Nanobody substitutions against a SnoaL-like protein

The target is a SnoaL-like protein from Bacteroidota, or possibly one domain of it. Its binding site combines helix, strand and loop, with aromatic side chains among polar and charged ones. All structures and binding outcomes here are computed, not measured.

Target sequence: MSSVEKMIDQYILAWNQTGLESYSLEFEKCWGSNALYSDQYSEHTGVQGIADFADQSLKFAPDRKFSVLEIPECHHTYGRYAWKVETGGKTNVGYDYFEFNAEFKITKLISFFTLPDDYPIEKLG

Starting nanobody: QVQLVESGGGSVQAGGSLRLSCAASGRTSSLVVAAWFRQAPGKERENVAVIILGIGKAYYAESVKGRFTISRDNAKNTVYLQMNSLKPEDTAVYYCAAISVGFMGEIRKEHFDYWGQGTQVTVSS

Predicted complex (target, then binder):
Amino acid sequence: MSSVEKMIDQYILAWNQTGLESYSLEFEKCWGSNALYSDQYSEHTGVQGIADFADQSLKFAPDRKFSVLEIPECHHTYGRYAWKVETGGKTNVGYDYFEFNAEFKITKLISFFTLPDDYPIEKLG
Amino acid sequence: QVQLVESGGGSVQAGGSLRLSCAASGRTSSLVVAAWFRQAPGKERENVAVIILGIGKAYYAESVKGRFTISRDNAKNTVYLQMNSLKPEDTAVYYCAAISVGFMGEIRKEHFDYWGQGTQVTVSS
């Protein structure tokens, strides 16, 4: 298993934690001190930023389980991979672009996942 | 801590238009999703429209599609609901609501952290 594969496995392991202390501990192993996380909703910086986001987002999907769908493809200090999340009996797929440093810490990760074209919002609560 | 204040409600004849505003104050940079809900007398509060603030993507209840438009002005920390072709059935108290963290999956009413006081809209025939 390459160092990039280990780094991404650690990142996914971190997302599968519960509780702010566990998020912080596991993200620190793979996340740079000033690293940027970005998705269609928001951006978060550093270990504290992504750990807080992971903790606060759990309420949307308390039974979520993330998995890597492919060996990361990388060249130089850039990479991409696909992942899935299982929650509430549904599966969603997403794709991450990432950058990393010589210590194999992520320095930037941009996540892409499908937003619905039409949301049946009358079913929201 | 965020405060939401609605304005722009009032009385209008069927076929008319109104524009509601929702001004946010406090830690507004933390807001990632805003929505309008409404509650008619004797009915449950229902979601009318949702907007993802960072990218401007909007979703609508079927009963208002093509008539209502949700929008935002991030510089003013304000969300709008333009209501056209109003019907007596649109009579309700309209509430602005917001979420400070976004995640993939369905957005439900219990996910909204902040709520305004509501503004009355009355549509007469």

Numbering is sequential along each chain, not by an antibody scheme. Each mutant alters the incumbent, the best nanobody so far, and is compared with it.

1. Q: Binder Tyr59 in CDR2 hydrogen-bonds to the target's Pro116 backbone and touches its Asp118 and Tyr119. Phe103 in CDR3 meets target Trp15, Ser57, Phe60, Ala61, Arg64 and Phe66. What does Tyr59Ser/Phe103Leu do?
A: It ranks lower. Ser59 keeps only target Tyr119, while Leu103 meets target Trp15, Phe53, Ser57 and Phe113. Either smaller side chain could be responsible.

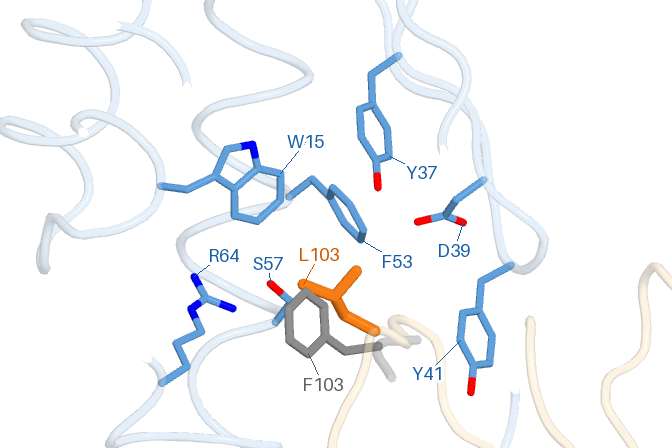
Phe103Leu near target Trp15, Phe53 and Ser57, with the old side chain gray, the new one orange and target residues blue. These views use one predicted model apiece and draw its polar contacts as dashes; the text goes by what most predictions agree on, which may be fewer bonds.

2. Q: In CDR3, Val101 nestles among target Phe53, Gln56, Ser57 and Phe60, while Gly105 has no lasting contact. How does Val101Gln/Gly105Ser fare?
A: It ranks far lower, and no binding arrangement can be modelled reliably. Glutamine may be too long and polar for this partly aromatic spot, though serine could contribute.

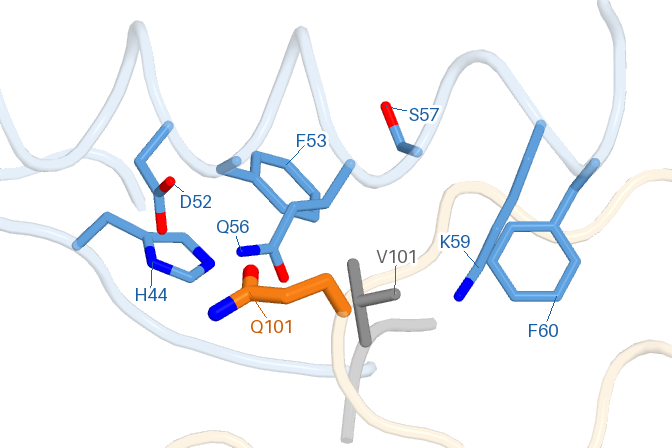
Val101Gln near target Phe53, Gln56, Ser57 and Phe60.

3. Q: Ile99 and His111, both in CDR3, lean on target Phe60. What follows from Ile99Val/His111Glu?
A: The pair is expected to reduce affinity. Glu111 still reaches that ring, but the shorter Val99 only grazes it, suggesting poorer nonpolar cover.

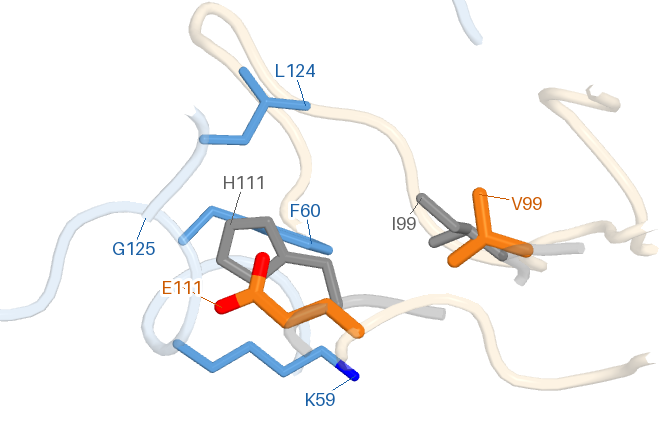
Ile99Val/His111Glu near target Lys59 and Phe60.

4. Q: Gly102 in CDR3 skims target Tyr41, Phe53 and Phe60, and His111 rests against that same Phe60. Where does Gly102Ser/His111Pro rank?
A: Far lower. Ser102 adds little, Pro111 leaves the target, and binder Asp113 loses its salt bridge to target Lys59. Proline's constrained backbone may distort the loop.

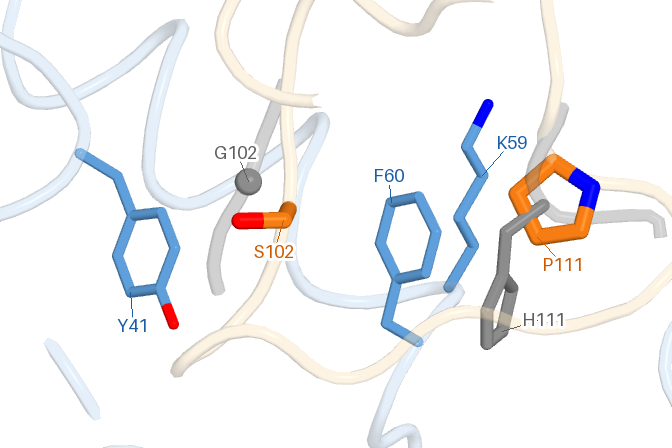
Gly102Ser/His111Pro near target Tyr41, Lys59 and Phe60.

5. Q: Ile52 in CDR2 sits against target Tyr41 and Leu115. What is the effect of Ile52Phe?
A: The mutant ranks lower. Phe52 touches only Tyr41 of the two, and binder Val33 loses contact with that tyrosine. The ring probably crowds its neighbour.

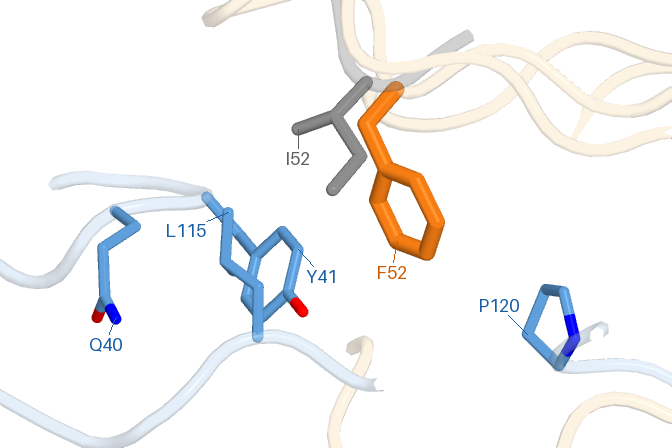
Ile52Phe near target Tyr41 and Leu115.

6. Q: Gly105 has no regular partner, and His111 contacts target Phe60. How does Gly105Glu/His111Val compare?
A: It is expected to reduce affinity. Yet Glu105 hydrogen-bonds to target Asn92 and, through its backbone, Tyr119, while Val111 engages target Lys59 and Phe60. These contacts do not explain the decline.

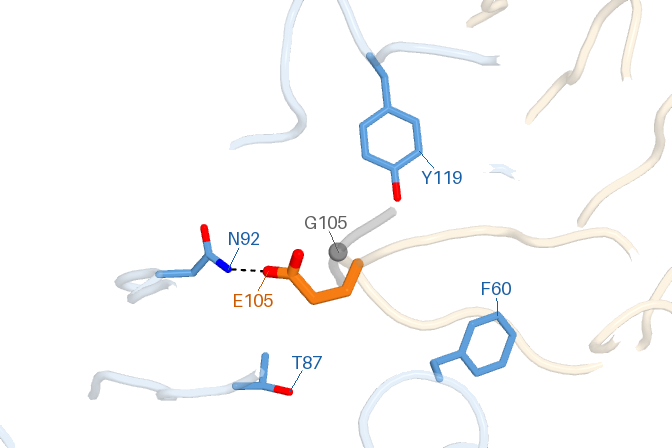
Gly105Glu near target Asn92 and Tyr119.

7. Q: His111 lies on target Phe60, and Asp113 in CDR3 forms a salt bridge with target Lys59. What happens with His111Glu/Asp113Phe?
A: It ranks far lower. Glu111 keeps the ring contact, but binder Phe113 finds no partner. Glu111 also appears in the milder decline of mutant 3, so the lost charge pair is a likely contributor.

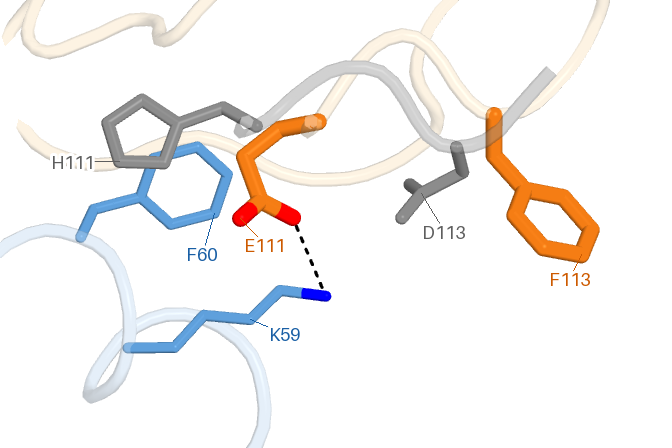
His111Glu/Asp113Phe near target Lys59 and Phe60.

8. Q: Ile55 in CDR2 brushes target Gln40 and Leu115, while Val101 sits among target Phe53, Gln56, Ser57 and Phe60. What about Ile55Leu/Val101Ser?
A: This mutant ranks lower. Leu55 settles against target Gln40, but Ser101 only skims target Gln56, and other CDR2 contacts with target Leu115 and Pro116 disappear. Serine probably leaves valine's niche underfilled.

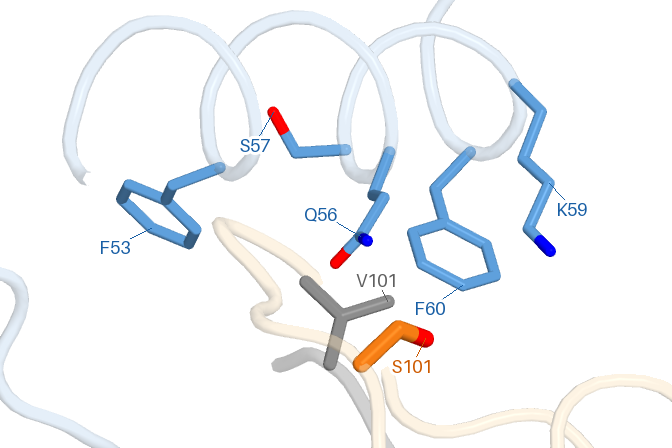
Val101Ser near target Phe53, Gln56, Ser57 and Phe60.

9. Q: Phe112 in CDR3 makes no persistent target contact. What does Phe112Tyr do?
A: It ranks higher and becomes the incumbent. Tyr112 has no persistent contact either, but binder Ala61, Glu106 and Ile107 now reach target Glu122, Leu124 and Phe60, respectively. The hydroxyl may act indirectly, by adjusting the loop.

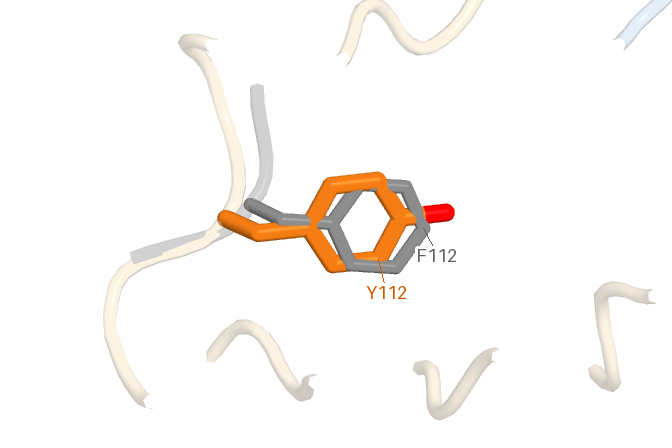
Phe112Tyr, with no target residue close enough to draw.

10. Q: In the incumbent, Ile52 contacts target Tyr41. How does Ile52Tyr fare?
A: It is expected to reduce affinity sharply. Tyr52 reaches target Tyr41 and Leu115, but binder Val33 again loses its contact with Tyr41. As with phenylalanine, an aromatic ring seems too bulky here.

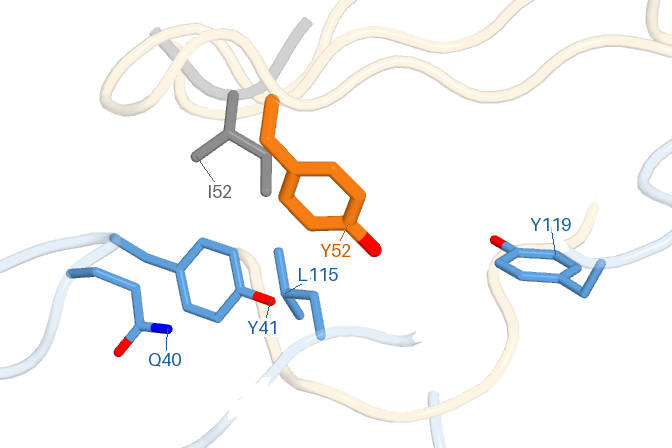
Ile52Tyr near target Tyr41 and Leu115.

11. Q: Ile52 touches target Tyr41, and Ile107 in CDR3 touches target Phe60. Where does Ile52Glu/Ile107Val land?
A: It ranks far lower, with no dependable model of the complex. A charge beside the tyrosine ring may be costly, although the shortening at 107 could share the blame.

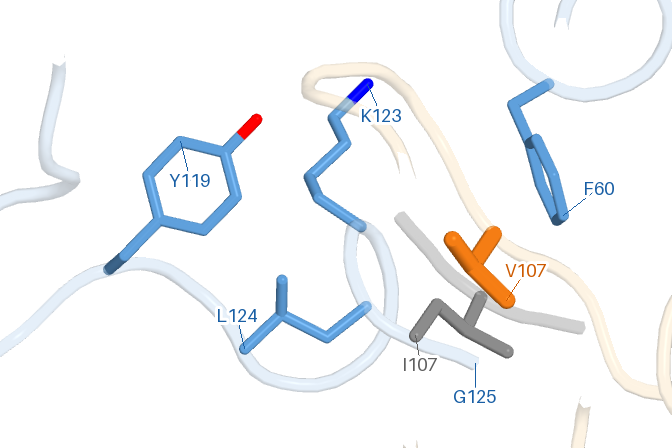
Ile107Val near target Phe60, Lys123 and Leu124.

12. Q: Gly54 in CDR2 has no stable contact, whereas Phe103 reaches target Trp15, Phe53, Phe60, Phe66 and their neighbours. What comes of Gly54Ser/Phe103Ala?
A: The pair is expected to enhance affinity and is carried forward. Ser54 hydrogen-bonds to the target's Gln40 backbone, Ala103 retains only target Phe53, and binder Glu106 trades its salt bridge with target Lys90 for a backbone bond to target Phe60. The new bonds or a better-seated loop may help, but neither substitution is tested alone.

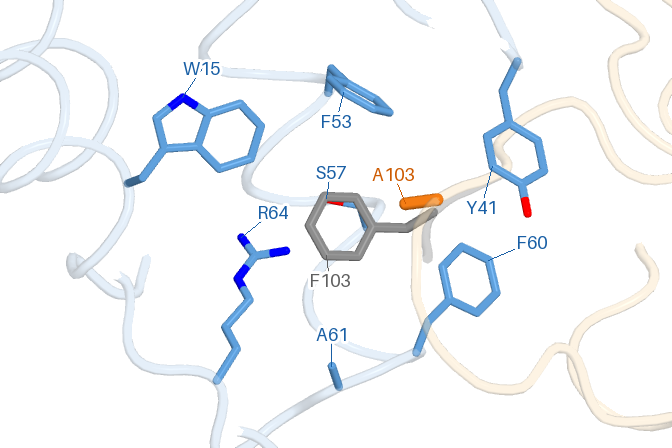
Phe103Ala near target Trp15, Phe53 and Phe60.

13. Q: Ile99 rests on target Phe60, and Glu106 in CDR3 shares a backbone hydrogen bond with it. How does Ile99Val/Glu106Arg compare?
A: It ranks lower. Val99 loses the ring, and Arg106 merely brushes target Phe60, Leu124 and Gly125. Valine again looks too short, and the charge reversal may add to the cost.

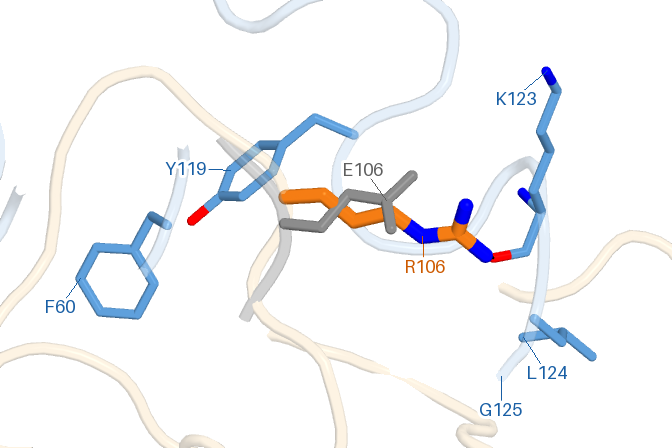
Glu106Arg near target Phe60, Lys123 and Leu124.

14. Q: Gly102 lightly touches target Tyr41, Phe53 and Phe60. What is the effect of Gly102Tyr?
A: The ranking is essentially unchanged, so the incumbent stays. Tyr102 lies against target Tyr41 and Phe60, but binder Val33 and Val101 lose those respective contacts. Gains and losses appear to cancel.

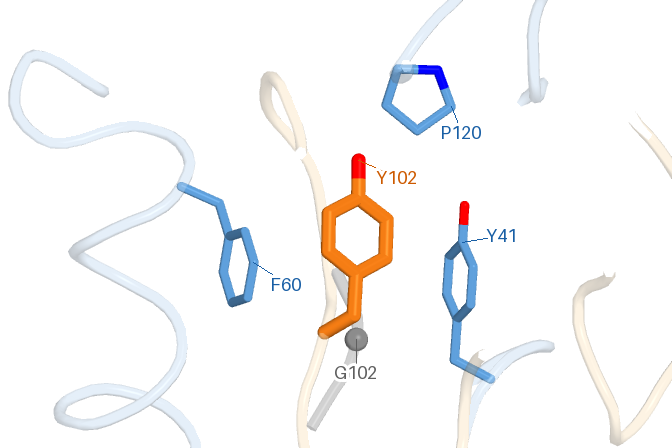
Gly102Tyr near target Tyr41 and Phe60.

15. Q: Tyr59 bonds to the target's Pro116 backbone and touches its Asp118 and Tyr119, while Val101 occupies the niche by target Phe53 and Phe60. What does Tyr59Arg/Val101Met do?
A: It ranks far lower. Arg59 bonds to the target's Pro116 and Tyr119 backbones, but Met101 keeps only target Gln56, and binder Lys65 loses its salt bridge to target Asp118. Methionine is nonpolar, so the niche may also demand valine's compact shape.

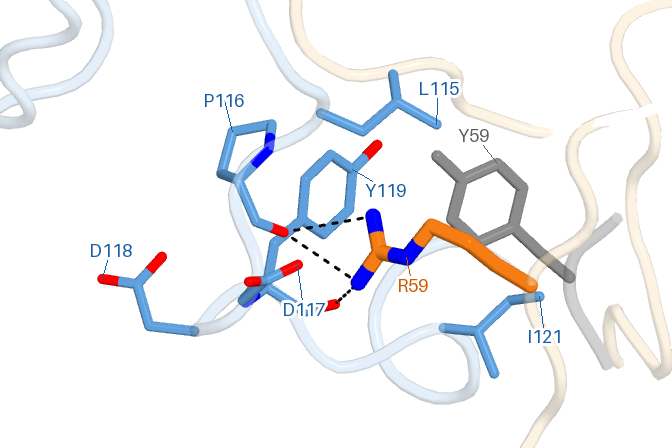
Tyr59Arg near target Pro116, Asp118 and Tyr119.

16. Q: Arg108 in CDR3 grazes target Leu124 and Gly125. How does Arg108His fare?
A: It ranks about level and is not kept. His108 touches target Leu124 and hydrogen-bonds to its backbone, with no evident benefit.

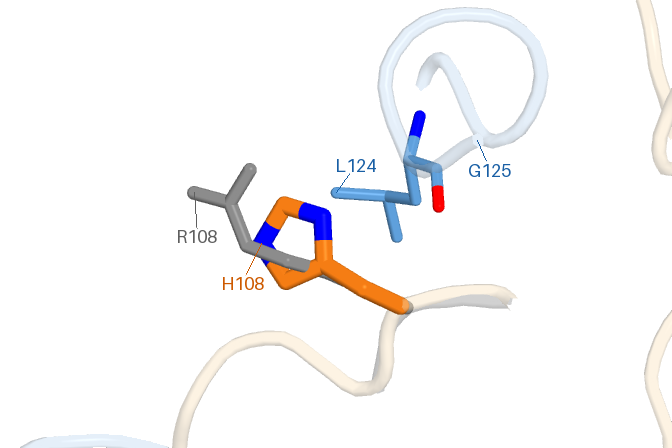
Arg108His near target Leu124 and Gly125.

17. Q: Ile99 contacts target Phe60, and the Gly105 backbone now hydrogen-bonds to target Tyr119. What follows from Ile99Leu/Gly105Arg?
A: The mutant ranks higher and becomes the incumbent. Leu99 holds the ring contact. Arg105 keeps the backbone bond, hydrogen-bonds to target Asn92 and lies along target Leu115 and Tyr119. Framework Phe37 and Asn47 gain contacts at the target's C-terminus. Glu105 makes similar bonds in mutant 6, so arginine's reach or charge may matter, though leucine could equally be helping.

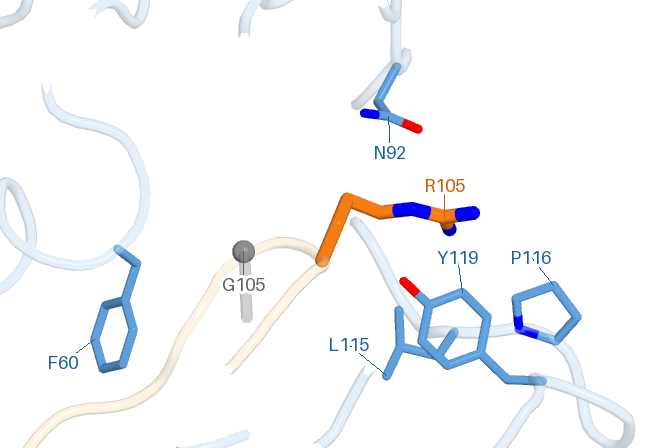
Gly105Arg near target Asn92, Leu115 and Tyr119.

18. Q: Tyr112 now hydrogen-bonds to the target's Leu124 backbone. What happens with Tyr112Ile?
A: A large reduction in affinity is expected. Ile112 makes no lasting contact, the nanobody shifts, and binder Phe37 and Asn47 lose their new contacts. Tyrosine probably helps secure the target's C-terminus.

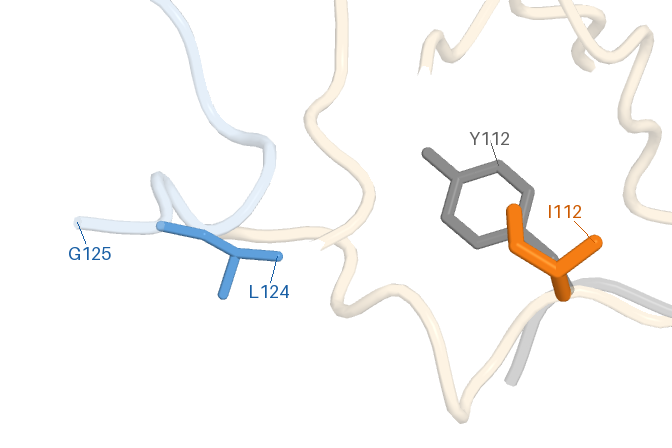
Tyr112Ile near target Leu124 and Gly125.

The best design overall is mutant 17, carrying Gly54Ser/Ile99Leu/Phe103Ala/Gly105Arg/Phe112Tyr. It ranks far higher than the start, and its interface is predicted with confidence.

Final nanobody: QVQLVESGGGSVQAGGSLRLSCAASGRTSSLVVAAWFRQAPGKERENVAVIILSIGKAYYAESVKGRFTISRDNAKNTVYLQMNSLKPEDTAVYYCAALSVGAMREIRKEHYDYWGQGTQVTVSS

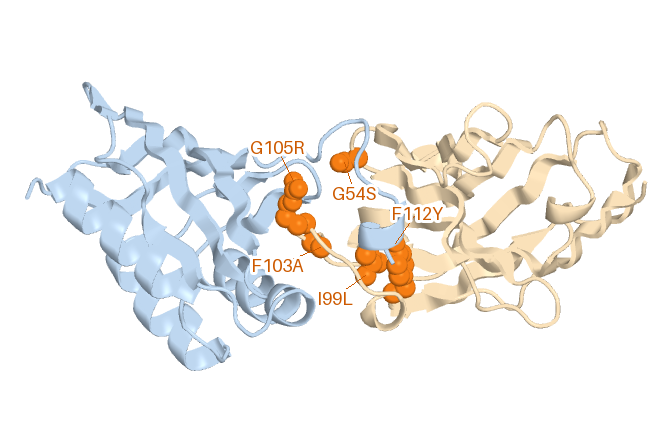
The final complex, with the target pale blue, the binder pale orange and side chains that differ from the start as orange spheres.

The predictions favor nonpolar cover for target Phe60, supplied by the binder's compact Val101, Leu99 and Ile107, with His111 alongside. Binder Met104 meets target Phe66, Trp83, Val85 and Phe113, though it is never varied. Beside target Tyr41, they favor an aliphatic Ile52, and position 103 can be as small as alanine, at least alongside Ser54.

The favored polar partners are binder Asp113 for target Lys59, Glu106 for target Lys90 and Lys123, Ser54 for the target's Gln40 backbone, and Arg105 for target Asn92 and Tyr119, where binder Tyr59 also rests. Binder Tyr112, with framework Phe37 and Asn47, holds the target's C-terminus.

The clearest things to avoid are aromatic rings at binder position 52 and isoleucine at 112. Evidence from paired substitutions also argues against valine at 99, polar or longer side chains at 101, replacing Tyr59 or His111, and removing the negative charge at 106 or 113. Extra contacts alone do not ensure better predicted affinity.